# Mutations in a minibinder modelled against Tankyrase-1

The starting design is a 65-residue minibinder that rests its second and third helices against Tankyrase-1 from Entelegynae.

Target: MTAASTAASSLPPVRTSCHVPLSLMTSISEETIALWLKLGALEKLEQAVLDGYGDQLCGKTSRIPQVNKFLKQVPLFQSKIREIHQAVSQGKLRDVQHLIDRKKLAFCRDHNGASPLHKAVIFGHQDIIEYLVKRYGGVIHIRDHVSTRN

Starting design: MMDPEELRREIEGLSEAHADYLIEPLDYFVGLYRSGKISEKRVDSALRNLQKAARLYREVDEALQ

Predicted complex (target, then binder):
Amino acid sequence: MTAASTAASSLPPVRTSCHVPLSLMTSISEETIALWLKLGALEKLEQAVLDGYGDQLCGKTSRIPQVNKFLKQVPLFQSKIREIHQAVSQGKLRDVQHLIDRKKLAFCRDHNGASPLHKAVIFGHQDIIEYLVKRYGGVIHIRDHVSTRN
Amino acid sequence: MMDPEELRREIEGLSEAHADYLIEPLDYFVGLYRSGKISEKRVDSALRNLQKAARLYREVDEALQ
Repeated sequence: MTAASTAASSLPPVRTSCHVPLSLMTSISEETIALWLKLGALEKLEQAVLDGYGDQLCGKTSRIPQVNKFLKQVPLFQSKIREIHQAVSQGKLRDVQHLIDRKKLAFCRDHNGASPLHKAVIFGHQDIIEYLVKRYGGVIHIRDHVSTRN
Repeated sequence: MMDPEELRREIEGLSEAHADYLIEPLDYFVGLYRSGKISEKRVDSALRNLQKAARLYREVDEALQ
């Protein structure tokens, strides 16, 4: 572990994490967040945390009590997302199965924009890849009407 | 190294939902390689893992026929 540790200090991280964020410089506009807080758009706020933007909700408040209840829970929500990503990176299939207790969590992104599938693929955890593909693959978050993208 | 363009075409041959799930990871790993964040050996391994997932989806799609 000696030479690899020294090289890691002077080079981009390689084996331990993926630090190339898909949209590092991308954020949700503050006007959009303010609108969601004003309108009580809980599904949009939840999706923002699932997409890795939970830090942008830190310190926010709303006049709507249900929104404030959700906002107080964001740190716990982010902690669960971190635990999922850690379990995937470590190859702990049993922990992954326990932690992903609802469908949306199978697609949760860390702050670099990586999903559980990204992690399982780069670390080569075939049992987790097969689990995610077979159980959650092909599930699209459906909006008010079907996407015709393609 | 596996050709990412050939893998993309293989993924795009899947149902829309399955293709959407795999295209983003493909772009992620190609981006890591092009920015020098991972070695050719590691991106090749990741692409092979994605191809296995794509072929698993093809088998699932065919079984649902």

On helix 2, binder Y21, P25, Y28 and F29 cover a patch including target L117, H118 and V121, while E24 forms a salt bridge with target R109. On helix 3, N49 hydrogen-bonds to the target, and L56 and Y57 lie against target V133. All structures and outcomes are computed, and none has been tested experimentally. Each variant is compared with its parent, the best design so far.

## 1. A53W

A53W is expected to reduce affinity. The helix 3 alanine only grazes target I129 and V133, and the variant cannot be placed reliably. Tryptophan probably needs more room than this gap offers.

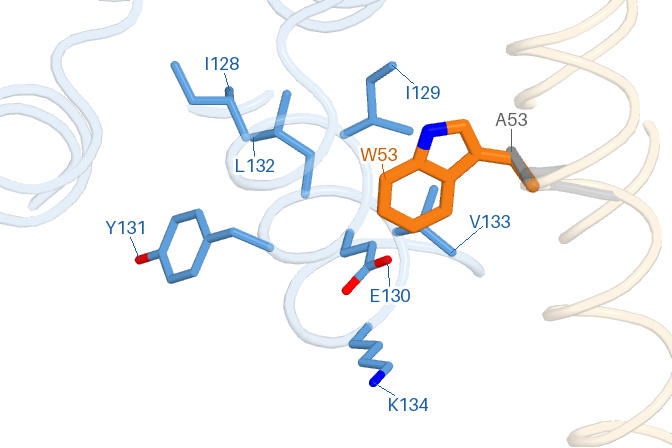
A53W laid onto the parent's pose near target I129 and V133, with the old side chain gray, the new one orange and target residues blue. Dashes in these pictures mark polar contacts in a single prediction; the text follows the consensus of the predictions, so the two can differ.

## 2. N49V

Predicted affinity falls with N49V. The asparagine hydrogen-bonds to target Q126 and the backbone of target V121. A valine side chain can make neither bond, which may be why no dependable pose emerges.

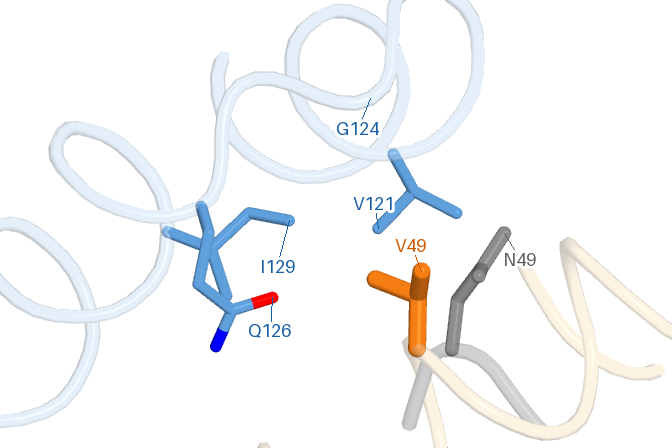
N49V beside target V121, Q126 and I129.

## 3. L50F

L50F is expected to weaken binding. The helix 3 leucine rests against target V121, whereas the variant's placement is uncertain. Both residues are hydrophobic, so the ring's size or shape is the likely obstacle.

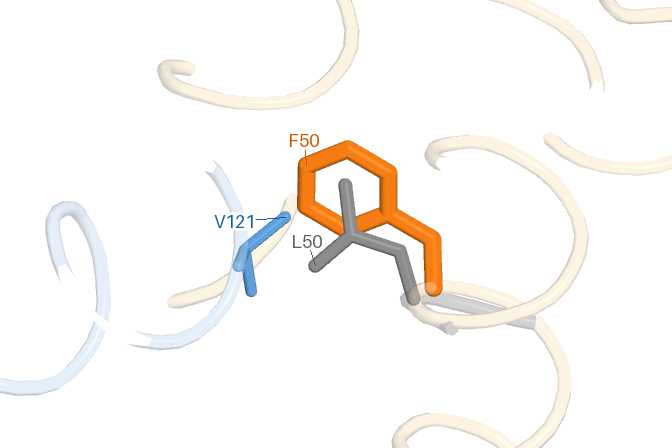
L50F beside target V121.

## 4. N49Q

With N49Q, expected affinity drops, and no reliable pose is found. Glutamine keeps the amide that bonds to target V121 and Q126 but holds it one carbon farther out. Hydrogen-bonding capacity alone therefore seems insufficient.

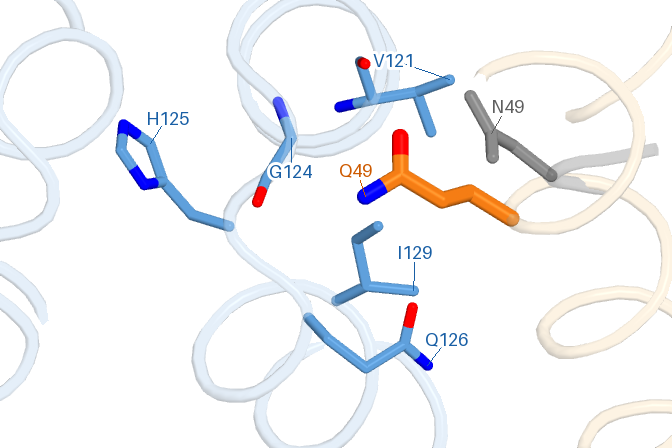
N49Q near target V121, G124 and Q126.

## 5. R42G

R42G is expected to enhance affinity and becomes the parent. The helix 3 arginine only brushes target I122, and glycine makes no lasting contact. The binder shifts, and its E24 gains a hydrogen bond to target H118. Removing a long, charged side chain may let the helices settle more favorably.

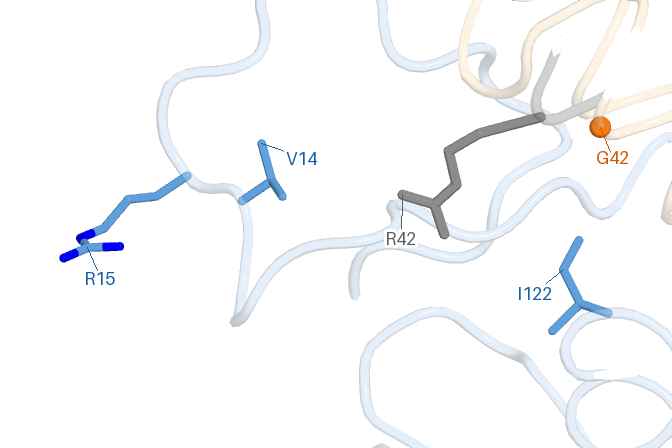
R42G near target V14, R15 and I122.

## 6. V43L

Predicted affinity rises with V43L, which is carried forward. Neither side chain touches the target consistently, so contacts do not explain the gain. The pose shifts, and leucine's greater helix propensity may help indirectly.

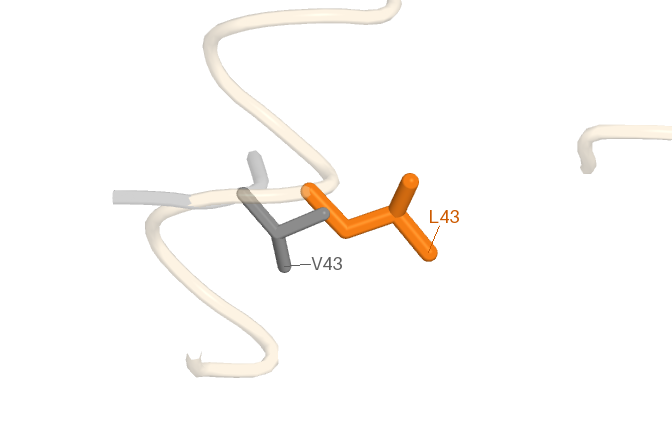
V43L, with no target residue close enough to draw.

## 7. G42R

The reversion G42R is expected to reduce affinity sharply. Arginine again skims target I122 and the pose moves, bringing binder H18 against target G138 but drawing binder L56 off target K134. Arginine is thus disfavored with either valine or leucine at position 43.

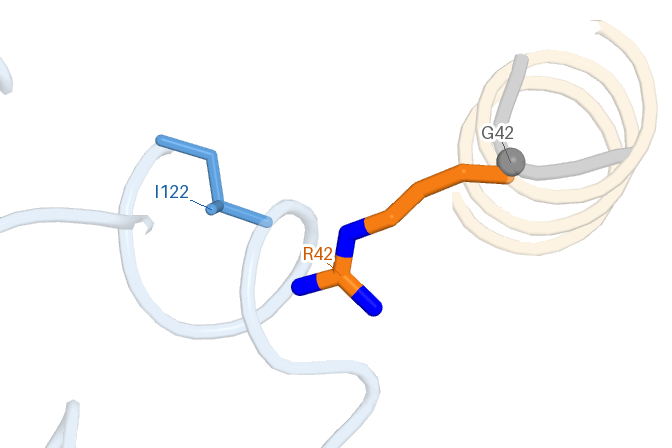
G42R beside target I122, with the old binder laid onto the new pose.

## 8. P25M

P25M brings a large gain in predicted affinity and joins R42G/V43L in the parent. Like proline, methionine contacts target L117 and H118, but it is longer, more flexible and restores a backbone NH to helix 2, any of which could improve the fit.

As the pose shifts, binder A17 and H18 reach target I140, and binder Y21 trades contacts with target V133 and G137 for a hydrogen bond to target S115. The bond from binder E24 to target H118 is lost.

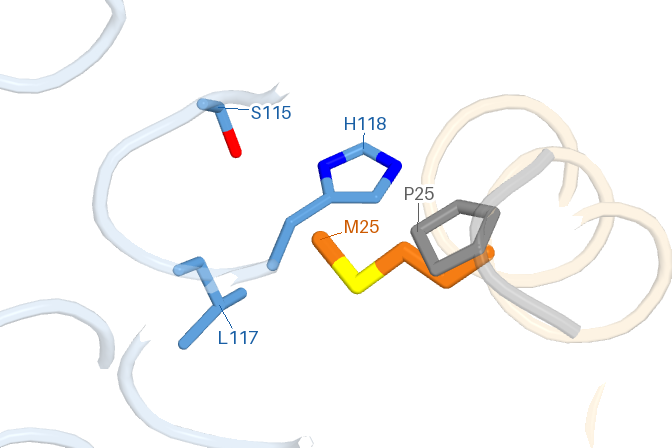
P25M near target S115, L117 and H118, with the old binder laid onto the new pose.

## 9. E24N

E24N leaves expected affinity about the same, and the parent stays. Glutamate's salt bridge to target R109 and contact with target L24 give way to slight contacts with target R109 and H118. In the shifted pose, binder M25 reaches target V121, perhaps offsetting losses at target V14, I140 and H141.

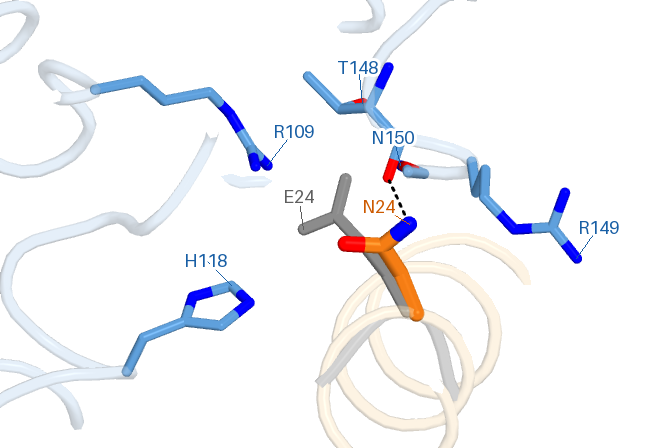
E24N near target R109 and H118, with the old binder laid onto the new pose.

## 10. Y28F

Little change in affinity is predicted for Y28F, which is not kept. The ring stays against target H118 but loses target V14 and the hydroxyl's bond to the target P12 backbone. Binder M25 gains contact with target V121. The hydroxyl appears dispensable.

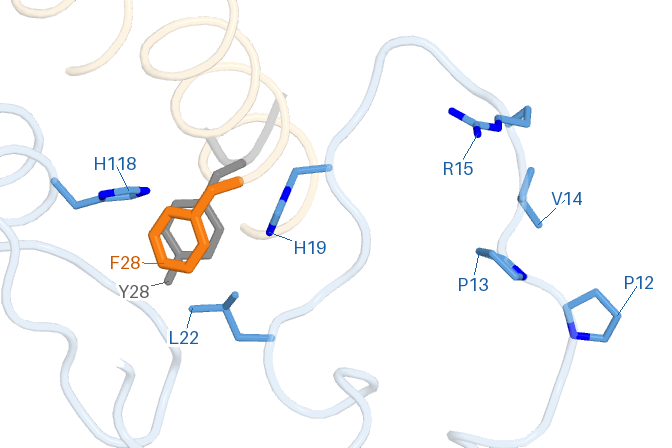
Y28F near target P12, V14 and H118.

## 11. A17G

A17G is predicted to bind much like the parent and is not adopted. Alanine's methyl group on helix 2 meets target I140, which glycine hardly reaches. This small contact seems to contribute little.

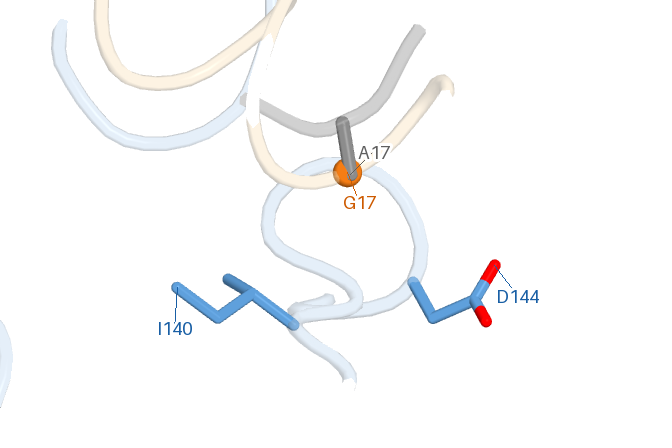
A17G near target I140 and D144.

## 12. Y57S

A steep loss of affinity is expected from Y57S. The helix 3 tyrosine spans target L117, V133 and I140, while serine only grazes V133. The pose shifts, with binder Y21 losing its packing against target S115 and binder L56 gaining target K134. Serine is probably too small and polar to cover this hydrophobic patch.

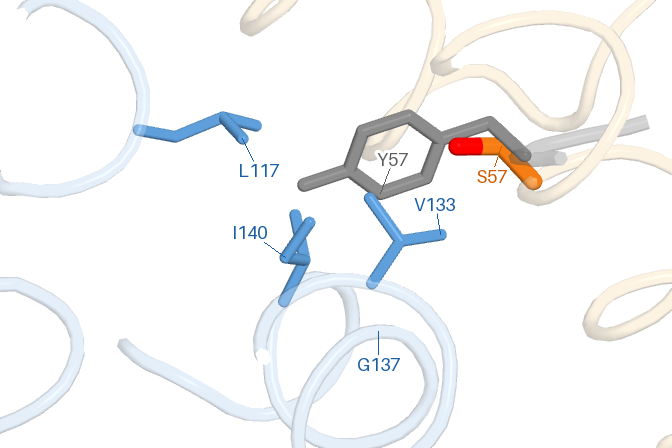
Y57S near target L117, V133 and I140.

## 13. E24A

E24A is expected to reduce affinity. Alanine gives up the salt bridge to target R109 and the contact with target L24, and forms no stable replacement. Since asparagine is tolerated, a polar group within reach of R109 may matter more than the charge itself.

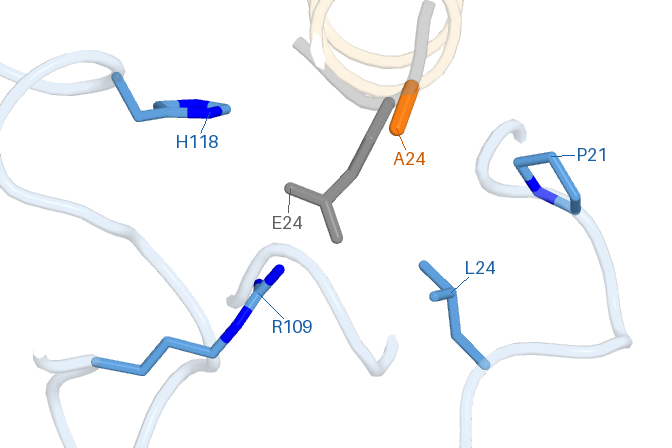
E24A near target L24, R109 and H118.

## 14. N49R

Expected affinity is essentially unchanged by N49R, so the parent stands. Arginine keeps the hydrogen bond to the target V121 backbone and loses the one to target Q126, instead lying along target G124 and I129. Elsewhere, binder E24 gains target V14 and binder L64 loses target H141. The retained backbone bond may explain the tolerance, although valine and glutamine were tried in an earlier parent.

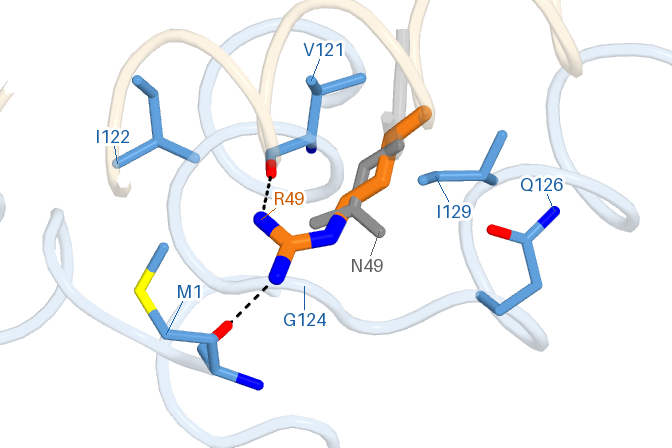
N49R near target V121, G124, Q126 and I129.

## 15. E24R

E24R lowers predicted affinity. The salt bridge to target R109 disappears, and the new arginine only brushes target N150. The binder shifts, and its Y28 exchanges target V14 for target L22. Repulsion from the positively charged R109 is a plausible cause.

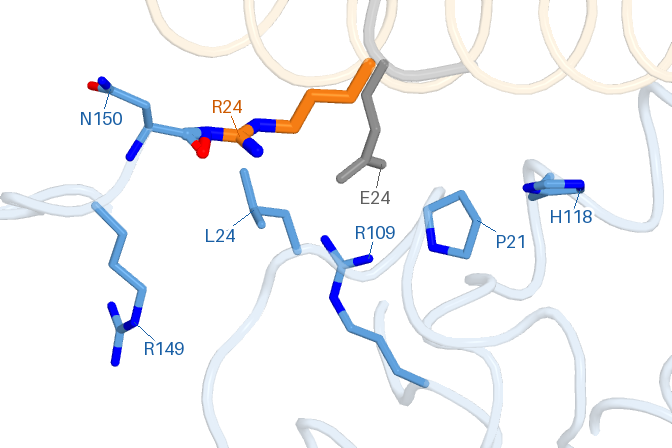
E24R near target L24, R109 and N150.

## 16. K37T

No clear change in affinity is expected from K37T, and it is not retained. This loop lysine has no persistent target contact, and threonine just reaches target L11 and P12. Binder A17 and L64 lose target I140 and H141, respectively, at little apparent cost.

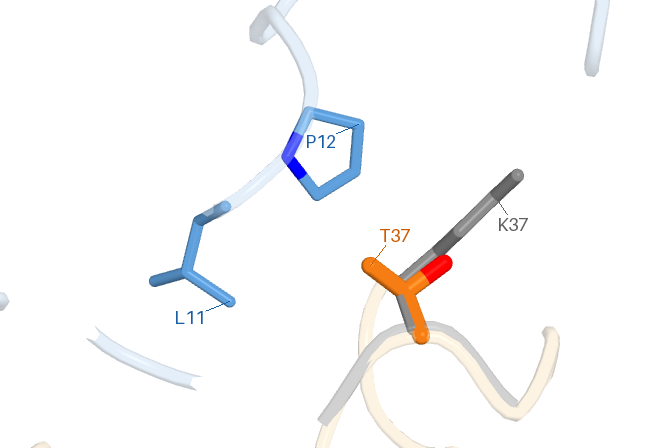
K37T near target L11 and P12, with the old binder laid onto the new pose.

## 17. M25S

M25S is expected to reduce affinity greatly. Serine scarcely reaches target L117 and H118, and the shifted pose separates binder A17 and H18 from target I140, and binder Y28 from target V14. Serine also has a backbone NH, so methionine's advantage probably depends on its hydrophobic bulk.

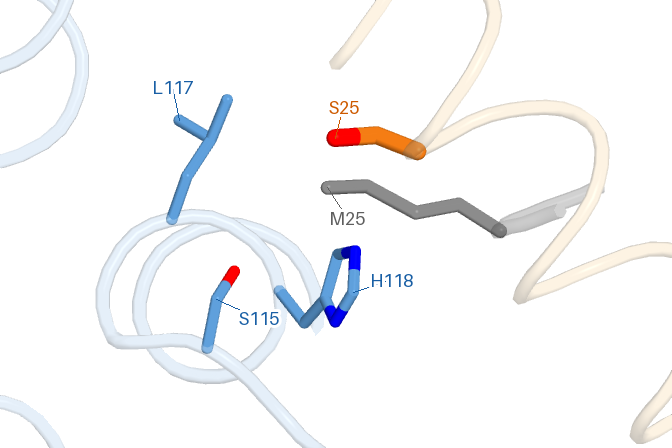
M25S near target S115, L117 and H118.

## 18. L22F

Weaker binding is predicted for L22F, on helix 2 of the binder. Both side chains only skim target L117. Binder L56 and V60 gain target K134, but binder A17, Y57 and V60 lose target I140, L117 and G137, respectively. The larger ring may disturb its neighbors without adding useful contact of its own.

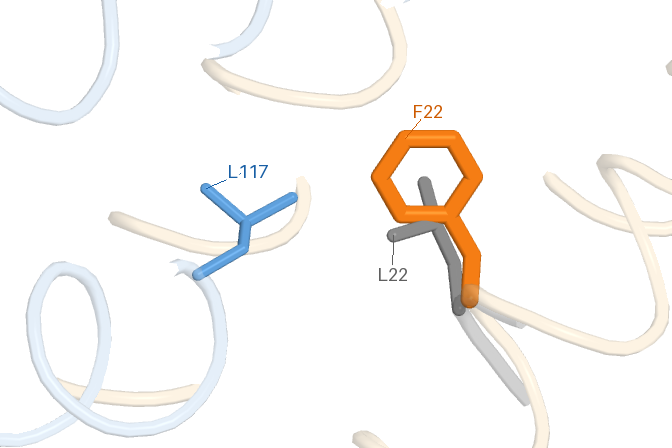
L22F beside target L117.

## The final design and what the target favors

The best design is P25M/R42G/V43L, with a confidently modelled interface and a large expected gain in affinity over the start.

Final design: MMDPEELRREIEGLSEAHADYLIEMLDYFVGLYRSGKISEKGLDSALRNLQKAARLYREVDEALQ

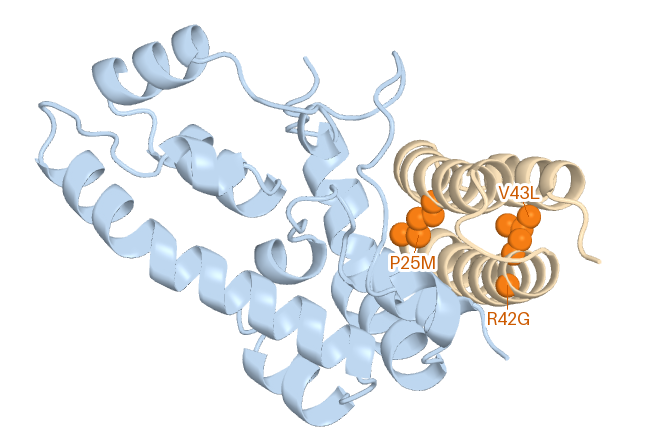
The final complex, with the target pale blue, the binder pale orange and the side chains that differ from the start as orange spheres.

The predictions favor large side chains with ample nonpolar surface over target L117, H118, V133 and I140: methionine at binder position 25 and tyrosine at 57, with serine very costly at either. Either tyrosine or phenylalanine serves at binder position 28. Binder H18, Y21, F29 and L56 also line the modelled interface but are untested.

Among polar contacts, the predictions favor glutamate or asparagine at binder position 24, facing target R109, over alanine or arginine. At binder position 49, asparagine or arginine reaches the target V121 backbone, while valine and glutamine fare worse.

Away from direct contact, glycine at binder position 42 and leucine at 43 are preferred. The predictions argue against arginine at binder position 42, and against forcing in phenylalanine at 22 or 50 or tryptophan at 53.